Student: The target is the glycosyltransferase family 25 protein from Edwardsiella ictaluri, and the binder is a 63-residue minibinder.
Target sequence: MYLTKGEIGCSLSHLRIYQKIISEDLPYALILEDDAILHDDLSEVIHAIENVIDKEKSHAYLLYKTNCVYSNKEIKLSEKYSLYESNAPTYTHGYVVTNKTARLITEINTPVRLEADAWRNFYFEKNIRSYSLNIDLITSRDQSKENSTIEEERLSRSPRQISLRENIDRKNSFVKFYHKIFRRPFLKKIRQN
Starting binder: SRLRIRLRDGRLRVEATDPDRRALMVIDSNGEETFSAVLPGSEVEVALDRPVILFLLIPPKRR

Computed backbone of the complex, before any changes:
Amino acid sequence: MYLTKGEIGCSLSHLRIYQKIISEDLPYALILEDDAILHDDLSEVIHAIENVIDKEKSHAYLLYKTNCVYSNKEIKLSEKYSLYESNAPTYTHGYVVTNKTARLITEINTPVRLEADAWRNFYFEKNIRSYSLNIDLITSRDQSKENSTIEEERLSRSPRQISLRENIDRKNSFVKFYHKIFRRPFLKKIRQN
Amino acid sequence: SRLRIRLRDGRLRVEATDPDRRALMVIDSNGEETFSAVLPGSEVEVALDRPVILFLLIPPKRR
């Protein structure tokens, strides 16, 4: 296993939430980590999401901006707020997850083999589509500290740990090729900053 | 507004005023869980005095 103990613990905590969504047959849930900083518009945006969300779609809605999105894959929420399908988002500090996505990630990551924010892997393995918000609604108080810790752990990984992660990514190579040939030509990728 | 969520001074407050039942689950750094209903017209408040992962369940209207 290439994951650190912290990555395993984080994945397990999110999986417990997914298991609760499944066991209670809940259509979706808002998930917040303890260091989240909430914009005053959060309740407004959650209500707008509730009007468009479908528990049977394999979606996740990240309530913050991500680097690259598909400008032609928009879910409009209001005059001010829109969601755009994201290319390879990271983090899990504030997001809405559907019941379908909770079931699918549980299938992918039981036992834990991927980090909690492995959204690109979830896309390739189970067609889970992540959308990011055009405006930062939820930010993380400890994001720079977490980035420094993640970087230290990454730099300390052995060659064996690096090889294990590359092997996981290699298993997706057929699906990545299919995406490149049959889906990517219809996507308009832009940088969101 | 039917749902109000605020996080200030290390306290999470969740208020629901519509007929939908809401729930709050808190998972602390030891992996211990608490699960409580947020009844219509009530407020649930949780002190965040240690690292936790929080979620708010938003069940659909039954009909």

Tutor: Every structure and outcome we discuss comes from a structure prediction model, not from a measurement.

Student: The first mutant has one edit, L56I, in the binder's strand 6. What does it do?

Tutor: Predicted affinity holds about level, so the starting design stays the reference. Leu56 pairs backbone to backbone with target Leu30; Ile56 instead packs against target Ile17 and Ala29. Contacts from binder Arg2 to His47 and Ile58 to Tyr28 disappear. The two side chains are equally greasy and equal in size, which probably explains the small effect.

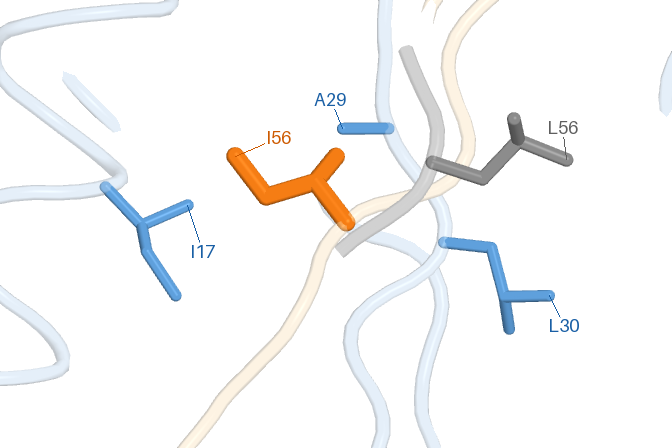
L56I, with the old side chain in gray, the new one in orange and target residues Ile17, Ala29 and Leu30 in blue. Throughout, dashed lines are the polar contacts of just the one model drawn; some don't hold up in repeat predictions, and the text doesn't count them.

Student: Next, R8F in strand 1 comes with E33D in a loop. Arg8 forms a salt bridge with target Asp40, and binder Glu33 forms one with target Arg16.

Tutor: This mutant ranks worse, and the reference stands. The model doesn't place it reliably, so there are no new contacts to interpret. Phe8 has no charge to offer Asp40, which may contribute, but the pair can't tell us which edit hurts.

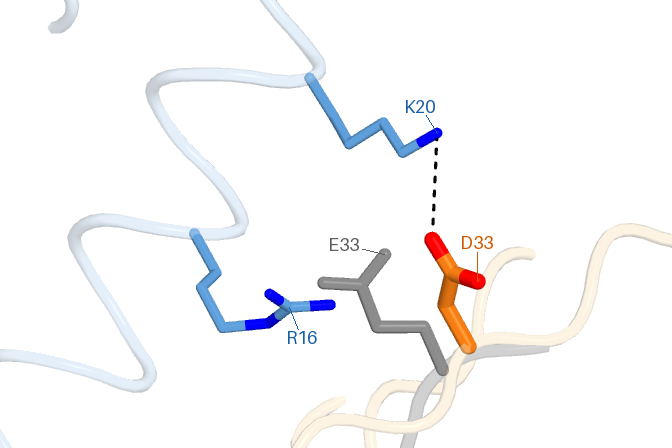
E33D, shown with target residues Arg16 and Lys20.

Student: What about L7F, R22I and E33F together? Leu7 packs on target Leu38, Arg22 has a salt bridge with target Glu50, and binder Glu33 still holds Arg16.

Tutor: The predicted effect is negative, and the edits are dropped. Again the modelled pose is too uncertain to read. Two of the three edits replace a charged partner with a greasy side chain, a likely cost, though the edits aren't separated.

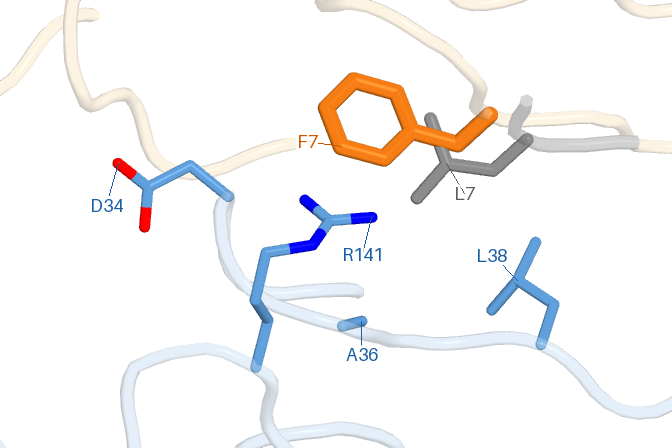
L7F, shown with target residues Asp34, Ala36, Leu38 and Arg141.

Student: Now A23L in strand 3, with L54Y and P60Y in strand 6.

Tutor: It scores above the reference and replaces it. Leu54 packs on target Leu32 and pairs with its backbone; Tyr54 packs on target Glu33. Leu23 and Tyr60 show no steady contact. Elsewhere, the backbone of binder Ser29 gains a hydrogen bond to target Ser13, while binder Glu33 loses Arg16 and Phe35 loses Lys20. Tyrosine's polar hydroxyl may suit the acidic neighbor better than leucine does, but credit belongs to the trio.

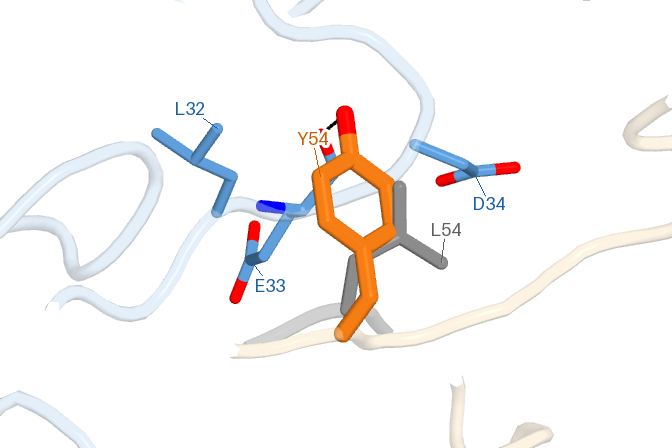
L54Y, shown with target residues Leu32, Glu33 and Asp34.

Student: Position 56 again, this time L56V alone.

Tutor: Worse than the reference, so Leu56 stays. In this reference Leu56 only grazes target Ala29 and Leu30. Val56 packs on Ile17, and Phe55 gains Asp34, but Ile58 loses Tyr28. Valine is smaller than leucine, so it may fill this greasy surface less well.

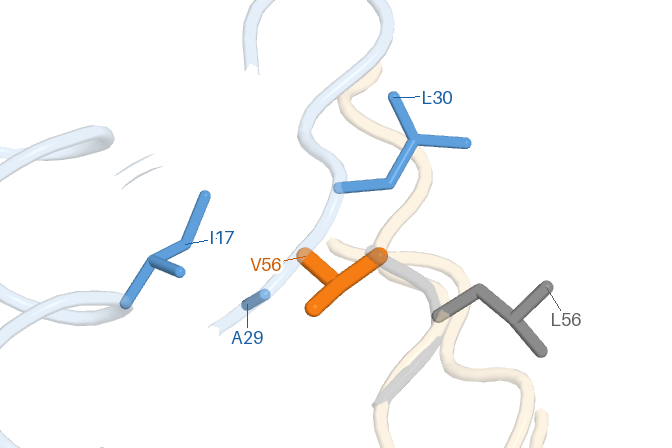
L56V, shown with target residues Ile17, Ala29 and Leu30.

Student: And I27V, alone, in strand 3? Ile27 packs on target Ile17.

Tutor: Predicted affinity rises, and Val27 is carried forward. It packs on target Ser13 and Arg16 instead. Around it, Leu23 reaches Lys20, Met25 reaches Arg16, and the hydrogen bond to Ser13 passes from the backbone of Ser29 to that of Asp28. Perhaps the slimmer side chain lets the strand settle closer to this helix.

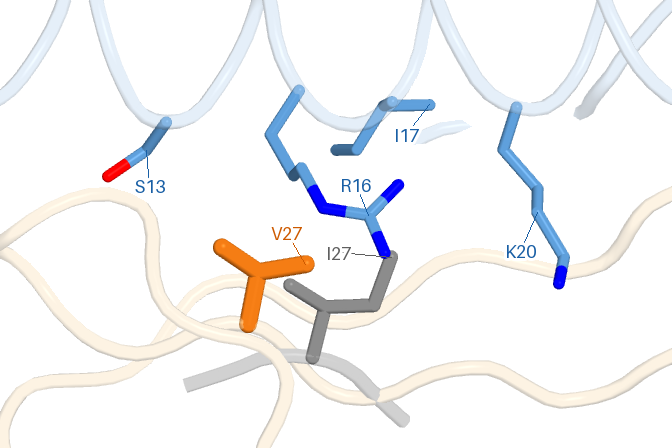
I27V, shown with target residues Ser13, Arg16, Ile17 and Lys20.

Student: The next mutant joins I53S, in the loop before strand 6, to L56I.

Tutor: It ranks better and becomes the reference. Ile53 only brushes target Leu32 and Glu33, whereas Ser53 pairs backbone to backbone with Asp34. Ile56 packs on Ile17. The whole pose shifts: Arg4 gains a salt bridge with Asp40, and Asp20 a hydrogen bond to His47, though Asp20 also sits near the like-charged Glu50. Leu3, Leu23 and Met25 each lose a contact. A small polar residue may suit this polar edge better than isoleucine, but the edits can't be credited separately.

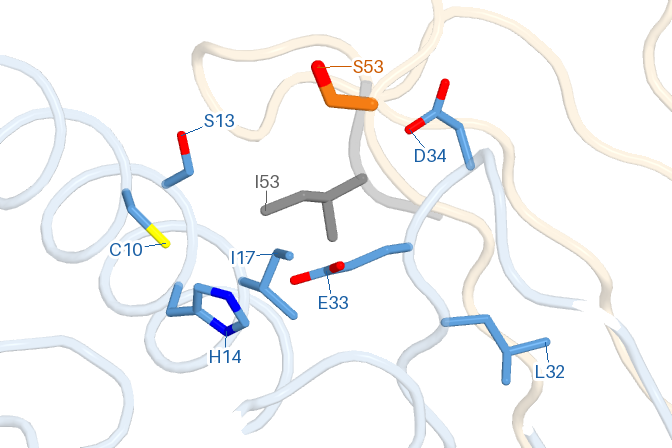
I53S, shown with target residues Cys10, Ser13, His14, Ile17, Leu32, Glu33 and Asp34.

Student: R2S trims a long, charged side chain near the binder's start. Arg2 only just touches target Ser43. Does it matter?

Tutor: Greatly: the mutant scores far below the reference, and Arg2 stays. Yet Ser2 touches Ser43 just as lightly, so the contacts don't explain the drop. Losing the positive charge could be part of it, but that is a guess.

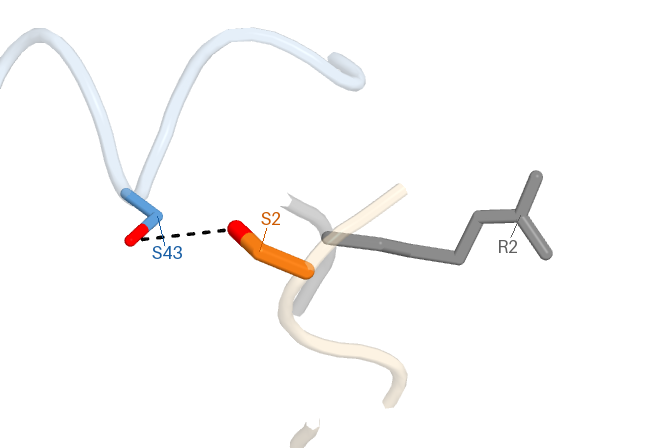
R2S, shown with target residue Ser43.

Student: Then F55S and P59A, both in strand 6. Phe55 packs on target Leu32 and Asp34 and pairs with Leu32's backbone; Pro59 packs on Pro27 and Tyr28.

Tutor: The predicted effect is positive, and both edits are kept. Ser55 makes a hydrogen bond to target Ser13, and Ala59 packs on Leu26 and Ala29. The pose shifts again: Leu3 regains its backbone hydrogen bond to Ser43, and Leu7 packs on Asp34 and Ala36, while Arg4 and Asp20 lose their new partners. Two smaller side chains may allow a closer fit, though only their joint effect is known.

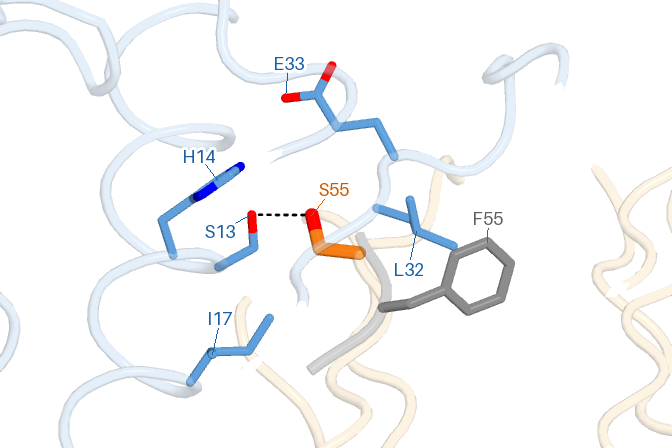
F55S, with the old binder laid onto the new pose and target residues Ser13, His14, Ile17, Leu32 and Glu33.

Student: E33D returns, now alone. Binder Glu33 again has its salt bridge with target Arg16, and aspartate keeps the charge.

Tutor: Charge alone isn't enough here: predicted affinity falls a long way, and Glu33 stays. Asp33 has no steady contact with the target. Its side chain is one carbon shorter, so it probably can't reach Arg16. Ser55's bond to Ser13 and Tyr60's packing on Pro27 go too.

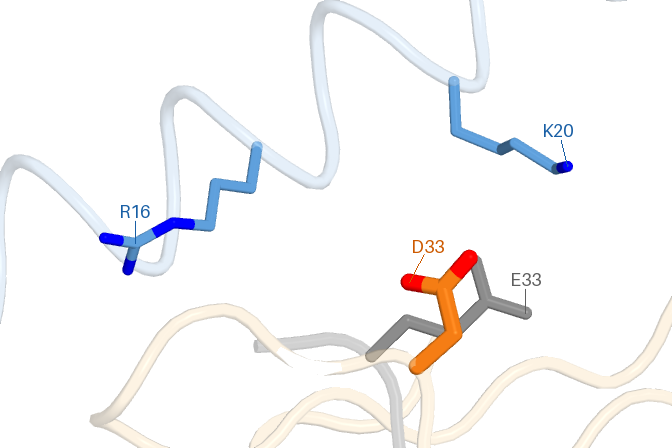
E33D on its own, shown with target residues Arg16 and Lys20.

Student: What if R22P in strand 3 is paired with S29R in the nearby loop?

Tutor: The pair ranks worse and is set aside. Arg29 looks busy: it packs on target Gly9 and Cys10, hydrogen-bonds to Ser13 and forms a salt bridge with target Glu33. But Pro22 gives up Arg22's salt bridge with Glu50. Proline has no charge to replace it, a plausible cost that the new contacts don't offset.

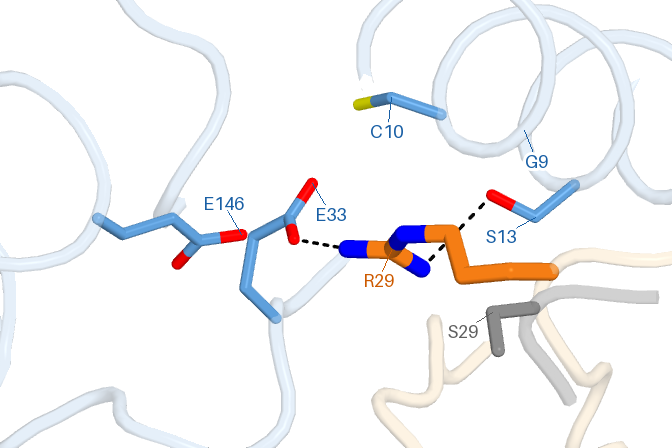
S29R, shown with target residues Gly9, Cys10, Ser13, Glu33 and Glu146.

Student: L3F in strand 1 plus S29Q?

Tutor: Also below the reference, which is unchanged. Phe3 keeps the backbone hydrogen bond to Ser43 and adds packing on Ile46; Gln29 merely grazes Gly9 and Ser13. Ser55 loses its hydrogen bond to Ser13, while Asp28's backbone gains one there. The bulkier side chains may disturb the fit, but the contacts give no clear reason.

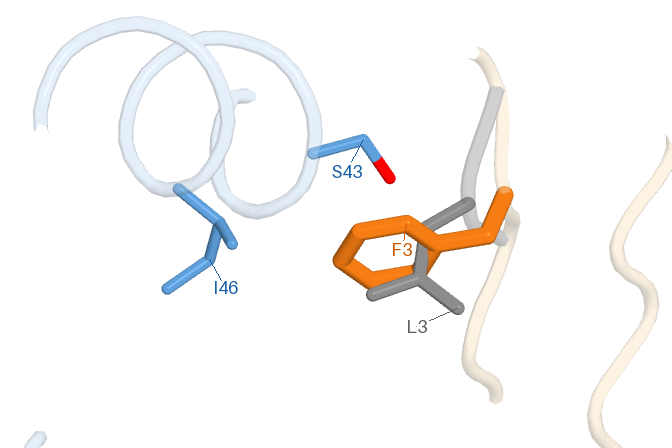
L3F, shown with target residues Ser43 and Ile46.

Student: Could V52I, in the loop before strand 6, change the picture for E33D?

Tutor: No, this mutant is predicted to be far worse, and neither edit is kept. Asp33 again loses Arg16, consistent with its being too short. Ile52 grazes Asp34 just as Val52 does. Leu23 and Met25 also lose their packing on Lys20 and Ile17.

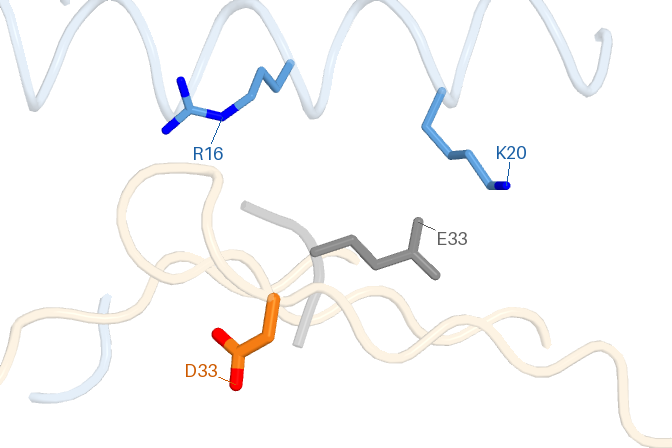
E33D, made together with V52I, shown with target residues Arg16 and Lys20.

Student: Now two aromatics: L7F in strand 1 and L57Y in strand 6. Leu57 packs on target Ile17, Ile21 and Ala29.

Tutor: The score drops far below the reference, so both leucines remain. Phe7 keeps Leu7's contacts with Asp34, Ala36 and Leu38. Tyr57 holds Ile17 but swaps Ile21 and Ala29 for Lys20 and Ile31. Tyrosine is bulkier and more polar, perhaps a poor match for a greasy pocket, though the edits aren't separated.

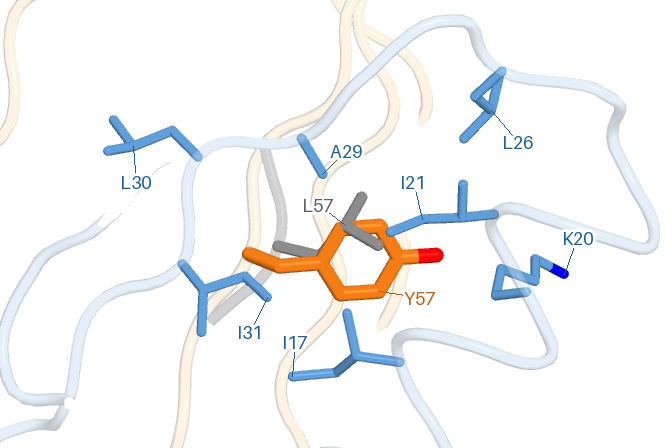
L57Y, shown with target residues Ile17, Lys20, Ile21, Leu26, Ala29, Leu30 and Ile31.

Student: R22Y and S36E come next. Arg22 has the salt bridge with Glu50; Ser36, in strand 4, has no steady contact.

Tutor: Together they rank better and become part of the reference. Tyr22 still engages Glu50, through a hydrogen bond. Glu36 forms a salt bridge with target Lys20, despite sitting near the like-charged Glu24. That new opposite-charge pair is a likely benefit, but neither edit is tested alone.

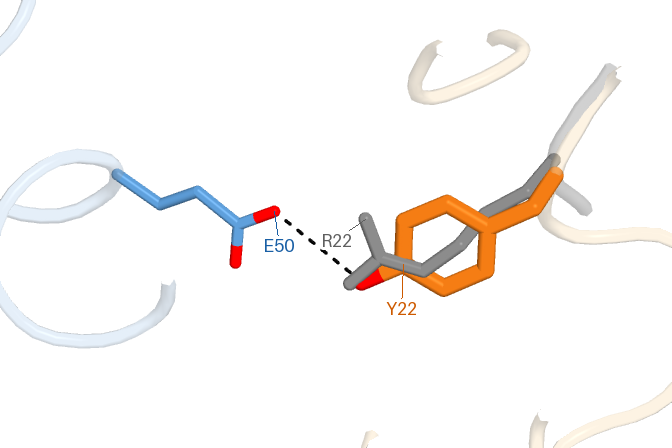
R22Y, shown with target residue Glu50.

Student: R62P, near the binder's end, removes a charge. Arg62 has a salt bridge with target Asp25 but lies close to Lys55.

Tutor: Predicted affinity rises, and Pro62 is adopted. It packs on target Pro27, and Tyr60 gains backbone pairing with Tyr28. Losing the attraction to Asp25 also removes the repulsion from Lys55, so the exchange may favor packing.

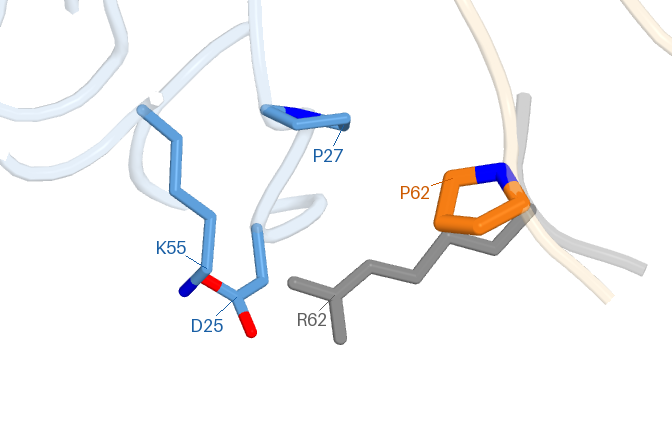
R62P, shown with target residues Asp25, Pro27 and Lys55.

Student: And L3V with L57V, trimming strands 1 and 6?

Tutor: About even with the reference, so the leucines stay. Val3 keeps its backbone bond to Ser43. Val57 holds Ile17 but loses Lys20 and Ile21, as expected of a shorter side chain. Gains by Ile5 and Tyr22 may balance that and other small losses.

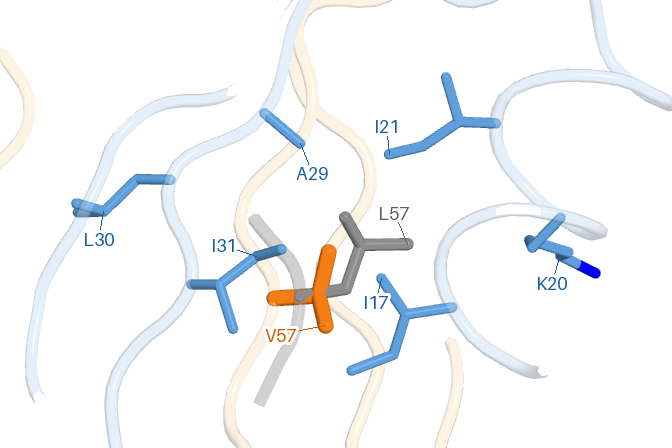
L57V, shown with target residues Ile17, Lys20, Ile21, Ala29, Leu30 and Ile31.

Student: So which design finishes best?

Tutor: The reference carrying Pro62, predicted to rank far better than the start.
Final binder: SRLRIRLRDGRLRVEATDPDRYLLMVVDSNGEETFEAVLPGSEVEVALDRPVSYSILIAYKPR

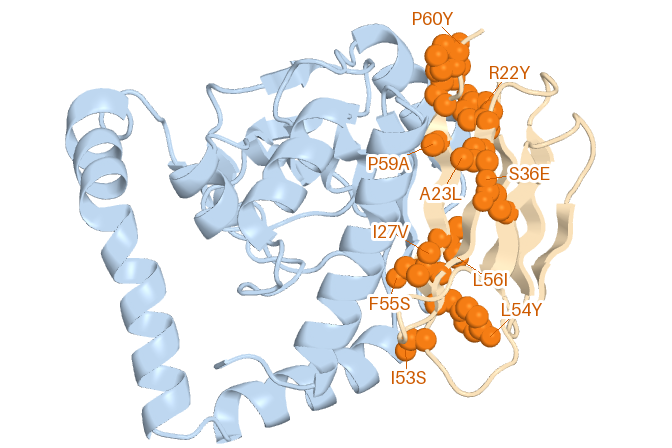
The whole final complex, with the target in pale blue, the binder in pale orange and the side chains that differ from the start as orange spheres.

Student: What does this target want from a binder?

Tutor: The predictions favor a strand laid along target residues 28 to 34. In the final model, Tyr54, Ile56, Ile58 and Tyr60 pair with that edge through their backbones. Position 56 wants a full-sized greasy side chain: leucine and isoleucine serve, while valine alone ranks worse. Leu57 covers Ile17, Lys20 and Ile21; valine there is tolerated alongside L3V, but tyrosine appears only in a much worse pair. Small residues at 53, 55 and 59 arrive in favorable pairs, so their separate worth is unknown.

Facing the target's first helices, keep glutamate at 33 to reach Arg16. Aspartate fails there even alone. Valine suits 27, beside Ser13 and Arg16. Position 22 should offer Glu50 a polar partner; isoleucine and proline occur only in worse mutants. Glutamate at 36 can meet Lys20, though its own effect isn't isolated.

At the ends, keep Arg2, even though its contacts don't show why, and favor proline at 62. Be wary of bulk at 3, 7 and 29: every larger side chain tried there belongs to a worse mutant, always with other edits. And don't just count new contacts: Arg29 gains several, yet its mutant still ranks worse.